User: What surface of the ribonuclease VapC does this minibinder cover?
Target: MLVDTDVLIWYMRGNRNAFNAIEKKNNFHISVITYIELVQGMRNKMELNALRKSLRNWNVSIIYITEEISAKAMFYVEQHYLSQSIELADVFIGATAVAYGLPLLTGNEKHYKPLKDVRVTRFHP
Starting binder: MSEEEFKRAAREALEEFKEVVKERPDDEDALDDAMSRVFILVVHLTEDSAREFLDVLKNLNVELPGQDVLEEKVKEQLKELEEQQ

Structure prediction before any mutation:
Amino acid sequence: MLVDTDVLIWYMRGNRNAFNAIEKKNNFHISVITYIELVQGMRNKMELNALRKSLRNWNVSIIYITEEISAKAMFYVEQHYLSQSIELADVFIGATAVAYGLPLLTGNEKHYKPLKDVRVTRFHP
Amino acid sequence: MSEEEFKRAAREALEEFKEVVKERPDDEDALDDAMSRVFILVVHLTEDSAREFLDVLKNLNVELPGQDVLEEKVKEQLKELEEQQ
Repeated sequence: MLVDTDVLIWYMRGNRNAFNAIEKKNNFHISVITYIELVQGMRNKMELNALRKSLRNWNVSIIYITEEISAKAMFYVEQHYLSQSIELADVFIGATAVAYGLPLLTGNEKHYKPLKDVRVTRFHP
Repeated sequence: MSEEEFKRAAREALEEFKEVVKERPDDEDALDDAMSRVFILVVHLTEDSAREFLDVLKNLNVELPGQDVLEEKVKEQLKELEEQQ
């Protein structure tokens, strides 16, 4: 399971559904994009250390951007560059899910609907 | 990071949350953000520090949005820590 950034943000807001989704897993994957987005929300070293400790306790596996992921991201952007705004983070997260054959747990399913072959598991906050 | 550092950081985050409630009571994004910053720290408290934090929450003289969520999480954490003994 690849876990989207929004699910982890809901967890930090104390959402029970996010707690059940995260705490019941032995491990899960996140994109390095999700890691960067979470770090950008940390205001100081203490918060960063708390985030890193949580990720270790969950035994999270970080998937880095590979050549294949980059190529899929380019394809997604080229398919949609004239239509509606597509967020760069969503494109890379969707490309990661497809490249690794992982379902994506997200509450932002509409963001991934245009991205071919992304298998969404819908998260309800 | 030490137990005392997490304890101190959680208390400081709680004080910041109280200030946001006082100064920006209608800013839902700021309130959610401030509560989240407390939450990410309290999940790392040890048993004794978690008990102390829960007592602080229960004796607040100001109402915090999401206080019940913080209390529930700390109670759940205490239950898990006690079960590990």

Reply: It covers two neighboring stretches of the target, roughly Y11 to E23 and G41 to S54, where nonpolar groups such as M12, F19 and M46 lie among charged ones such as R13, R16 and E47. All structures and binding effects here are computed estimates, untested by experiment.

User: Taking the best design so far as the parent each time, is E5Q with K73M harmful or helpful?

Reply: Very harmful, by prediction. In the parent, E5 in helix 1 grazes target M46, while K73 in helix 4 rests on target F19 and forms a salt bridge with E23. Methionine cannot make that bridge, but the variant has no reliable pose, and neither change can be singled out.

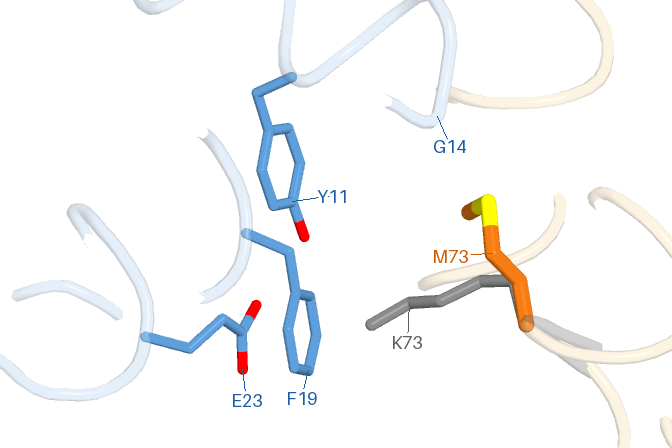
K73M on the parent's pose near target Y11, F19 and E23, with the old side chain gray, the new one orange and target residues blue. In every panel, a dashed line is a polar contact in that particular model; only those that persist from model to model count as bonds in the text.

User: What does E5F do to binding strength?

Reply: Predicted strength falls sharply, and the binder finds no dependable placement. Losing a glancing contact with target M46 hardly explains so large an effect.

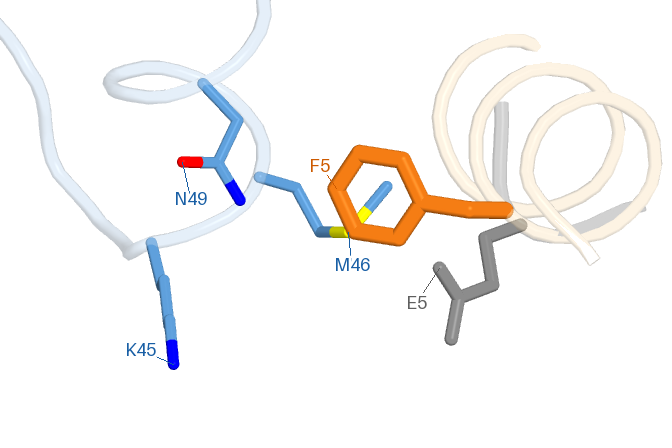
E5F on the parent's pose near target K45, M46 and N49.

User: Does combining E5Q, V69D and E76A give tighter binding?

Reply: No, it is predicted to be far weaker, with no trustworthy pose. In the parent's helix 4, V69 lies against target G14 and E76 pairs with R16. Burying an aspartate or losing that pair could be costly, though E5Q may also contribute.

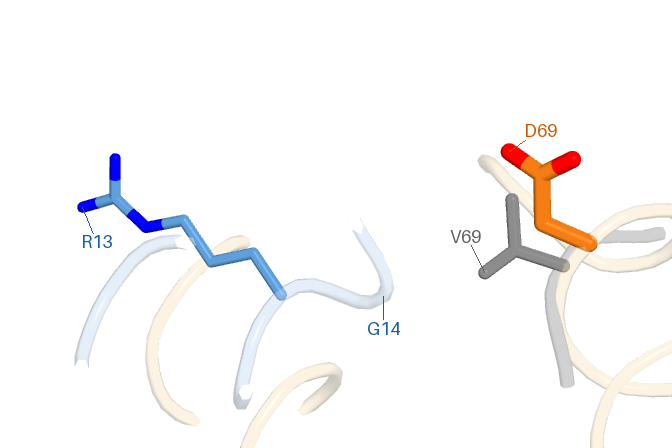
V69D on the parent's pose near target R13 and G14.

User: Does V43I outperform the parent?

Reply: No, the predictions are on par. In helix 2, valine just reaches target S54, and isoleucine also brushes Y11, apparently too lightly to matter. The starting design remains the parent.

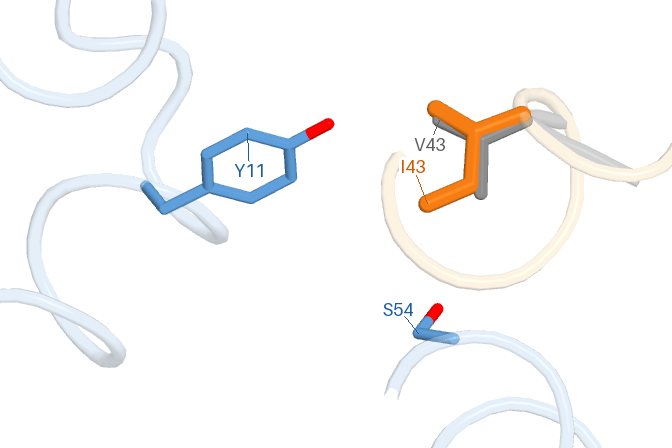
V43I beside target Y11 and S54.

User: Is K73N helpful or harmful?

Reply: It is predicted to be very harmful, leaving no credible pose. Asparagine is short and neutral, so it probably replaces neither lysine's packing on target F19 nor its attraction to E23.

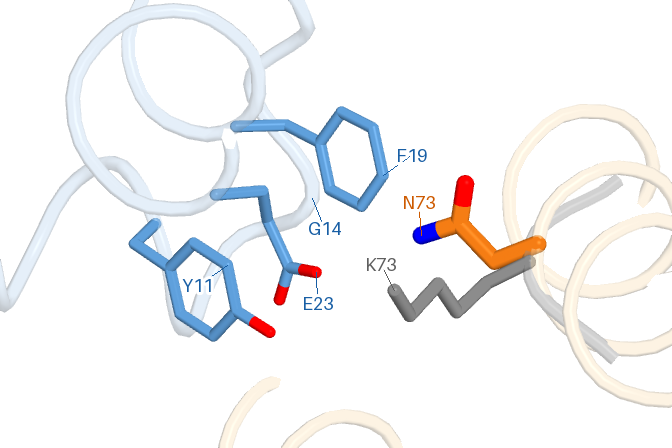
K73N on the parent's pose near target Y11, F19 and E23.

User: How do M1P, D32G and L41M together affect binding?

Reply: Predicted strength increases, and this becomes the parent. At the binder's tip, proline keeps methionine's contacts with target M46 and N49. In helix 2, G32 gives up aspartate's contact with target R13, while M41 settles against M46, E47 and A50, where leucine made only light contact. Binder D68 also gains a salt bridge to target R16. Fuller packing at 41 is a plausible cause, but it is not isolated.

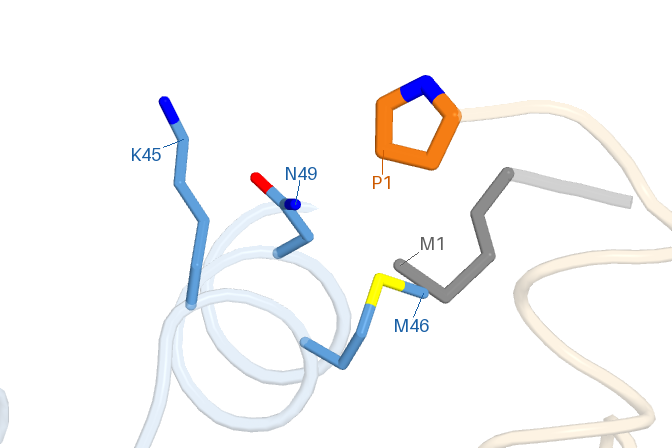
M1P beside target K45, M46 and N49.

User: Does G66M with V69T bind more tightly?

Reply: No, modeled binding is much weaker. Loop residue G66 skims target R13 and G14, whereas methionine leans on N15. T69 keeps valine's contacts with target G14 and F19 but loses R16. Either a stiffer loop or a hydroxyl in a nonpolar contact could be responsible.

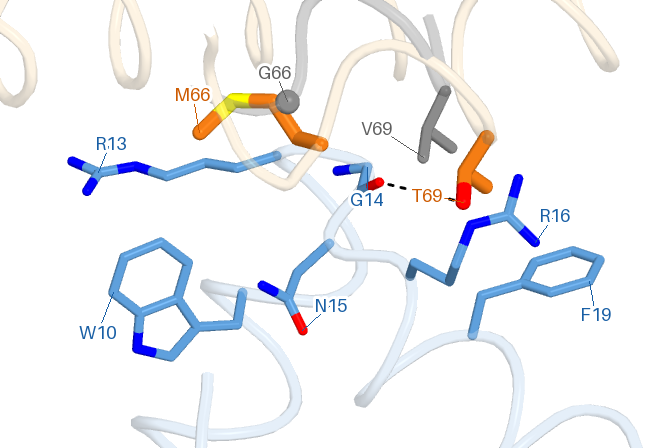
G66M and V69T near target G14, N15, R16 and F19.

User: Does R37S with E72D beat the parent?

Reply: No, it is predicted to do far worse, and its pose is uncertain. The parent's R37, in helix 2, hydrogen-bonds to target G41's backbone, lies against R43 and pairs with E47. Binder E72, in helix 4, pairs with target R16. Both replacements are shorter and may fall short of these partners.

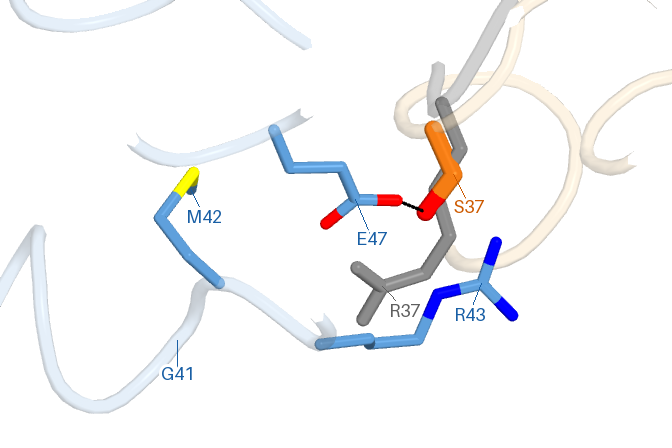
R37S near target G41, R43 and E47.

User: Does I40L help or harm the complex?

Reply: It helps, by prediction, and is carried forward. From helix 2, isoleucine touches target M12 and M42, while leucine contacts M42, E47, A50 and L51. Branching farther from the backbone seems to fit this largely nonpolar hollow better.

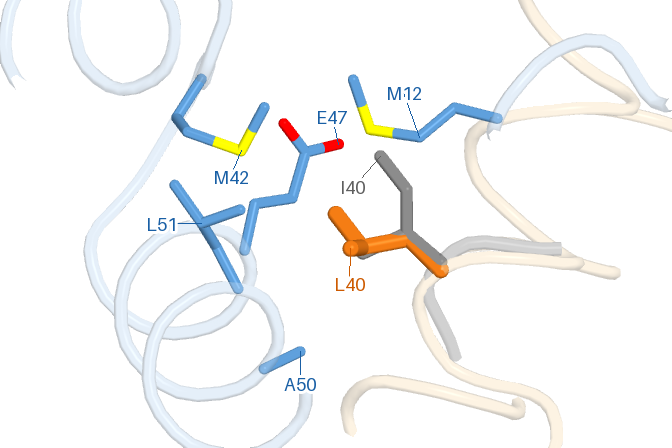
I40L among target M12, M42, E47, A50 and L51.

User: What is the impact of L40K with V69A?

Reply: Expected binding drops steeply, with no reliable pose. Lysine brings a charge to leucine's site by target M42 and L51, and alanine trims the valine that meets G14, R16 and F19. Either could undermine the interface.

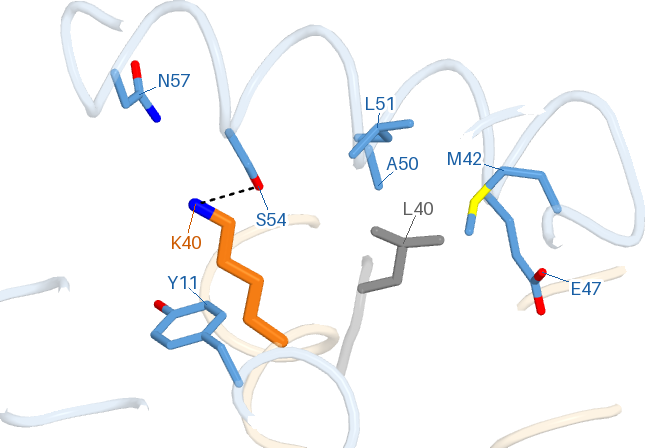
L40K near target M42, E47, A50 and L51.

User: Does M35L bind more tightly?

Reply: No, predicted binding is weaker. Neither side chain at this helix 2 position holds a lasting target contact. Binder K73 loses its salt bridge with target E23, but the contacts do not show why.

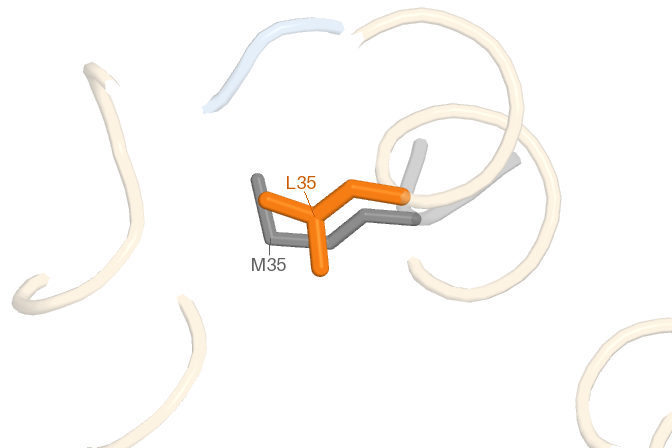
M35L, with no target residue close enough to draw.

User: Does F6L with S36K outperform the parent?

Reply: No, it falls far behind in the predictions. In helix 1, F6 covers target M46 and N49, while leucine reaches only M46. In helix 2, K36 presses on target M12 and R13, which serine only grazes. Lost aromatic surface or a positive charge beside arginine might explain the drop.

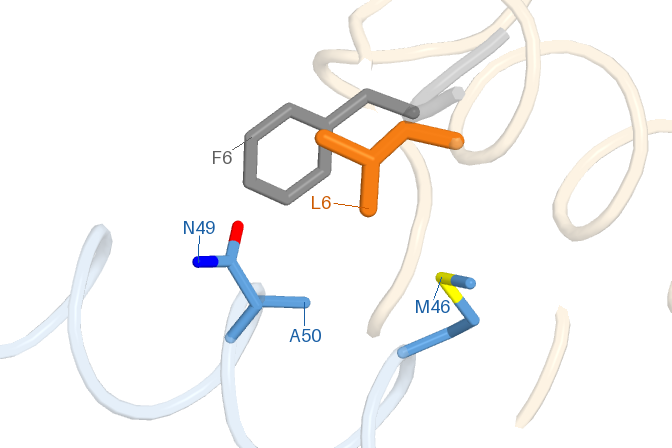
F6L beside target M46, N49 and A50.

User: Is H44L harmful or helpful?

Reply: Very harmful to this parent, in the model. Both side chains lie against target K53 from helix 2. Binder V43 gains contact with target K53 and binder M41 loses target A50, small shifts that leave the size of the loss unexplained.

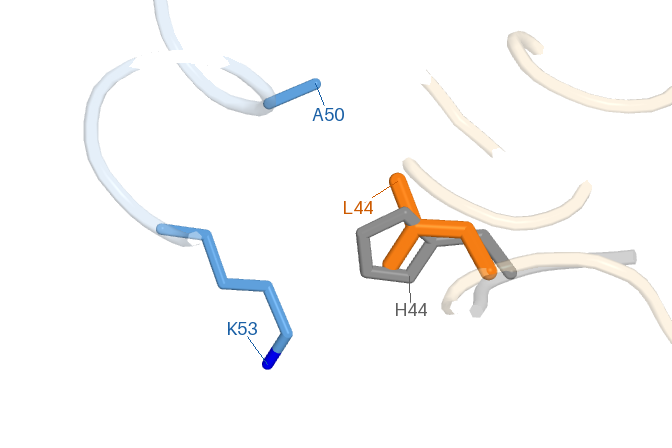
H44L beside target A50 and K53.

User: How does V62I with E76K affect binding?

Reply: Predicted strength rises, making this the parent. Neither loop position 62 nor helix 4 position 76 steadily touches the target, before or after. Elsewhere, binder D33 and M35 engage target R13, and binder S36 forms a backbone hydrogen bond with target M12, although binder R37 and K73 lose contacts, including the bridge to target E23. The benefit looks indirect.

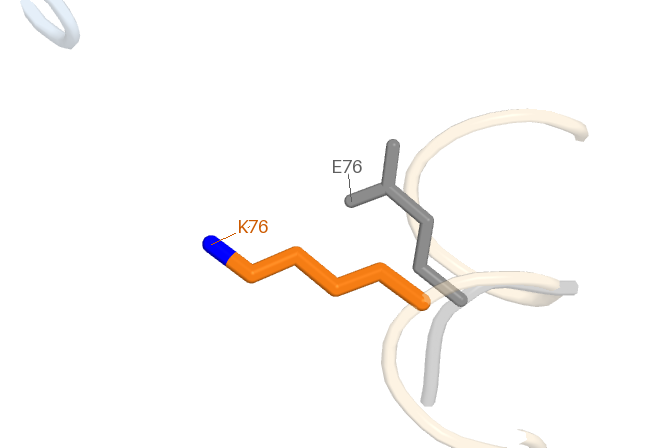
E76K, with no target residue close enough to draw.

User: Does H44L with E47I bind more tightly than this parent?

Reply: Yes, predicted binding is tighter, and both changes are kept. L44 now sits on target M46 and A50, a suitably nonpolar patch, where histidine lay against K53. Binder position 47, in helix 3, makes no steady contact either way. Binder V43's backbone gains a hydrogen bond to target K53, and binder K76 reaches target E23. Since H44L alone fared badly, its value seems to depend on E47I, the newer parent or both.

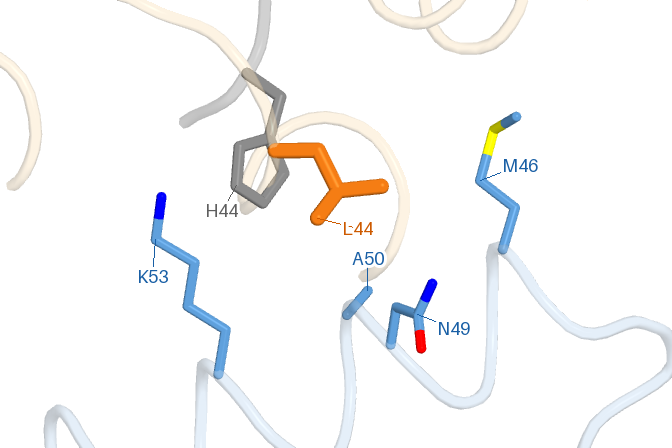
H44L near target M46, A50 and K53.

User: Does L44Q outperform the parent?

Reply: No, it is predicted to do much worse. Glutamine keeps target A50 and hydrogen-bonds to K53 but leaves M46, and binder S36 loses its backbone bond to target M12. The new polar contact apparently cannot make up for these losses.

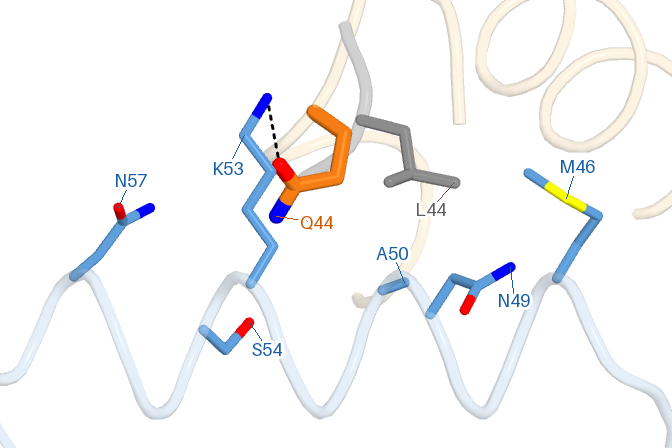
L44Q near target M46, A50 and K53.

User: Is L40Y with E72I helpful or harmful?

Reply: Strongly harmful, by prediction. Y40 retains target M12, M42 and E47 but loses A50 and L51, suggesting that the ring fits poorly. I72 keeps target F19 but forfeits the salt bridge to R16. Their separate costs are unknown.

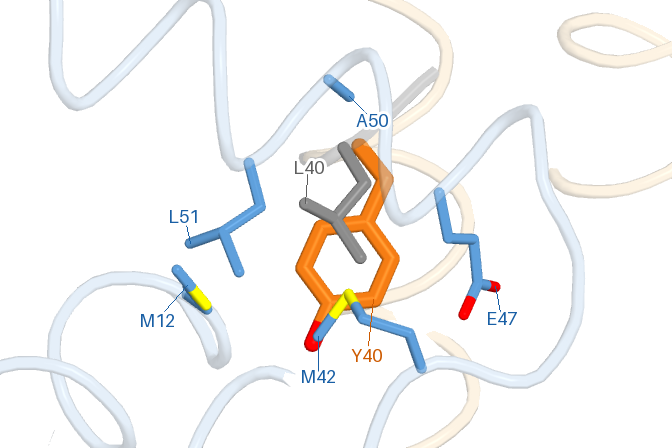
L40Y among target M12, M42, E47, A50 and L51.

User: What do S36E and L44Y do to binding?

Reply: Computed strength decreases greatly. E36 pairs with target R13, but the backbone bond to M12 disappears, as does binder D29's bridge to target R13. Y44 leaves target M46 for N49 and K53, keeping A50 and hydrogen-bonding to N49's backbone. As with glutamine, leaving M46 may matter, though S36E clouds the comparison.

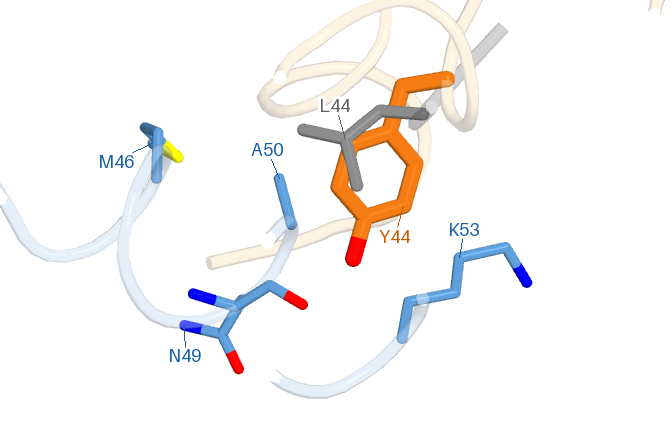
L44Y near target M46, N49, A50 and K53.

User: Does L40I with V69S bind more tightly?

Reply: No, predicted binding is far weaker, with no dependable pose. Position 40 returns to the isoleucine that fared less well in the target's M42 and L51 hollow. Serine also removes nonpolar bulk facing target G14, R16 and F19, which may add to the loss.

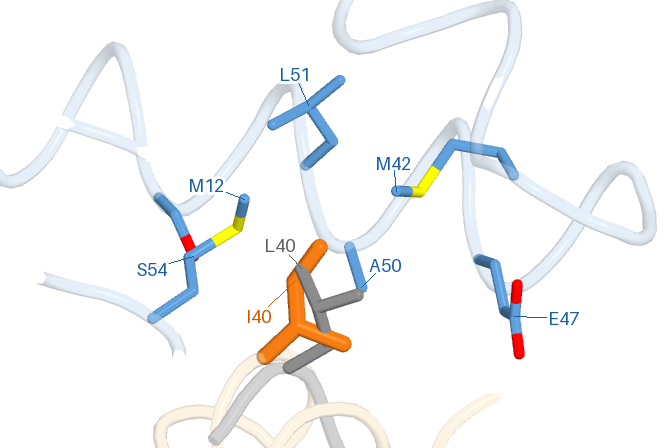
L40I among target M12, M42, A50 and L51.

User: Which design is best overall, and what does this target want?

Reply: The best carries M1P, D32G, I40L, L41M, H44L, E47I, V62I and E76K. It has a confidently modeled interface and is predicted to bind far better than the start.
Final binder: PSEEEFKRAAREALEEFKEVVKERPDDEDALGDAMSRVFLMVVLLTIDSAREFLDVLKNLNIELPGQDVLEEKVKKQLKELEEQQ

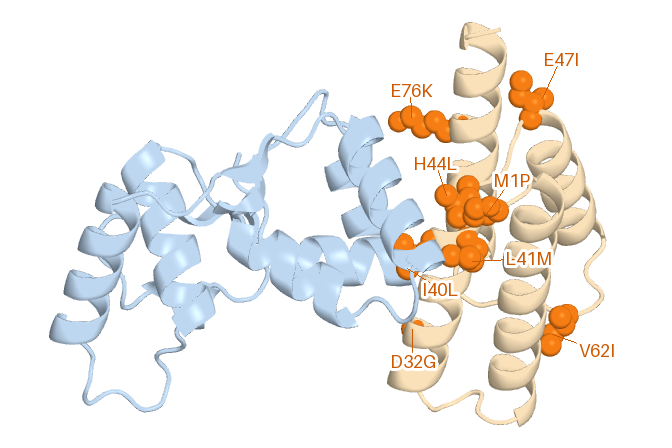
The final complex, with the target pale blue, the binder pale orange and side chains that differ from the start as orange spheres.

The predictions favor a nonpolar face on helix 2. The clearest preference is for binder L40 in the hollow formed by target M12, M42, A50 and L51. Beside it, binder F39 covers target Y11, M12 and G14, while binder M41 and L44, joined by F6 from helix 1, gather around target M46. Leucine at 44 is favored only in the later setting that includes I47.

On helix 4, they favor nonpolar V69 against target G14 and F19, and long K73 against target F19 and Y11. Complementary charges surround this core, with binder D29 meeting target R13, binder D68 and E72 meeting target R16, and binder K76 meeting target E23.

They argue against phenylalanine at binder position 5, leucine at 35, glutamine at 44 and asparagine at 73. Larger or charged residues at 36 and 40, smaller or polar ones at 69, and replacements for R37 or E72 also look unfavorable, though that evidence comes only from combined changes.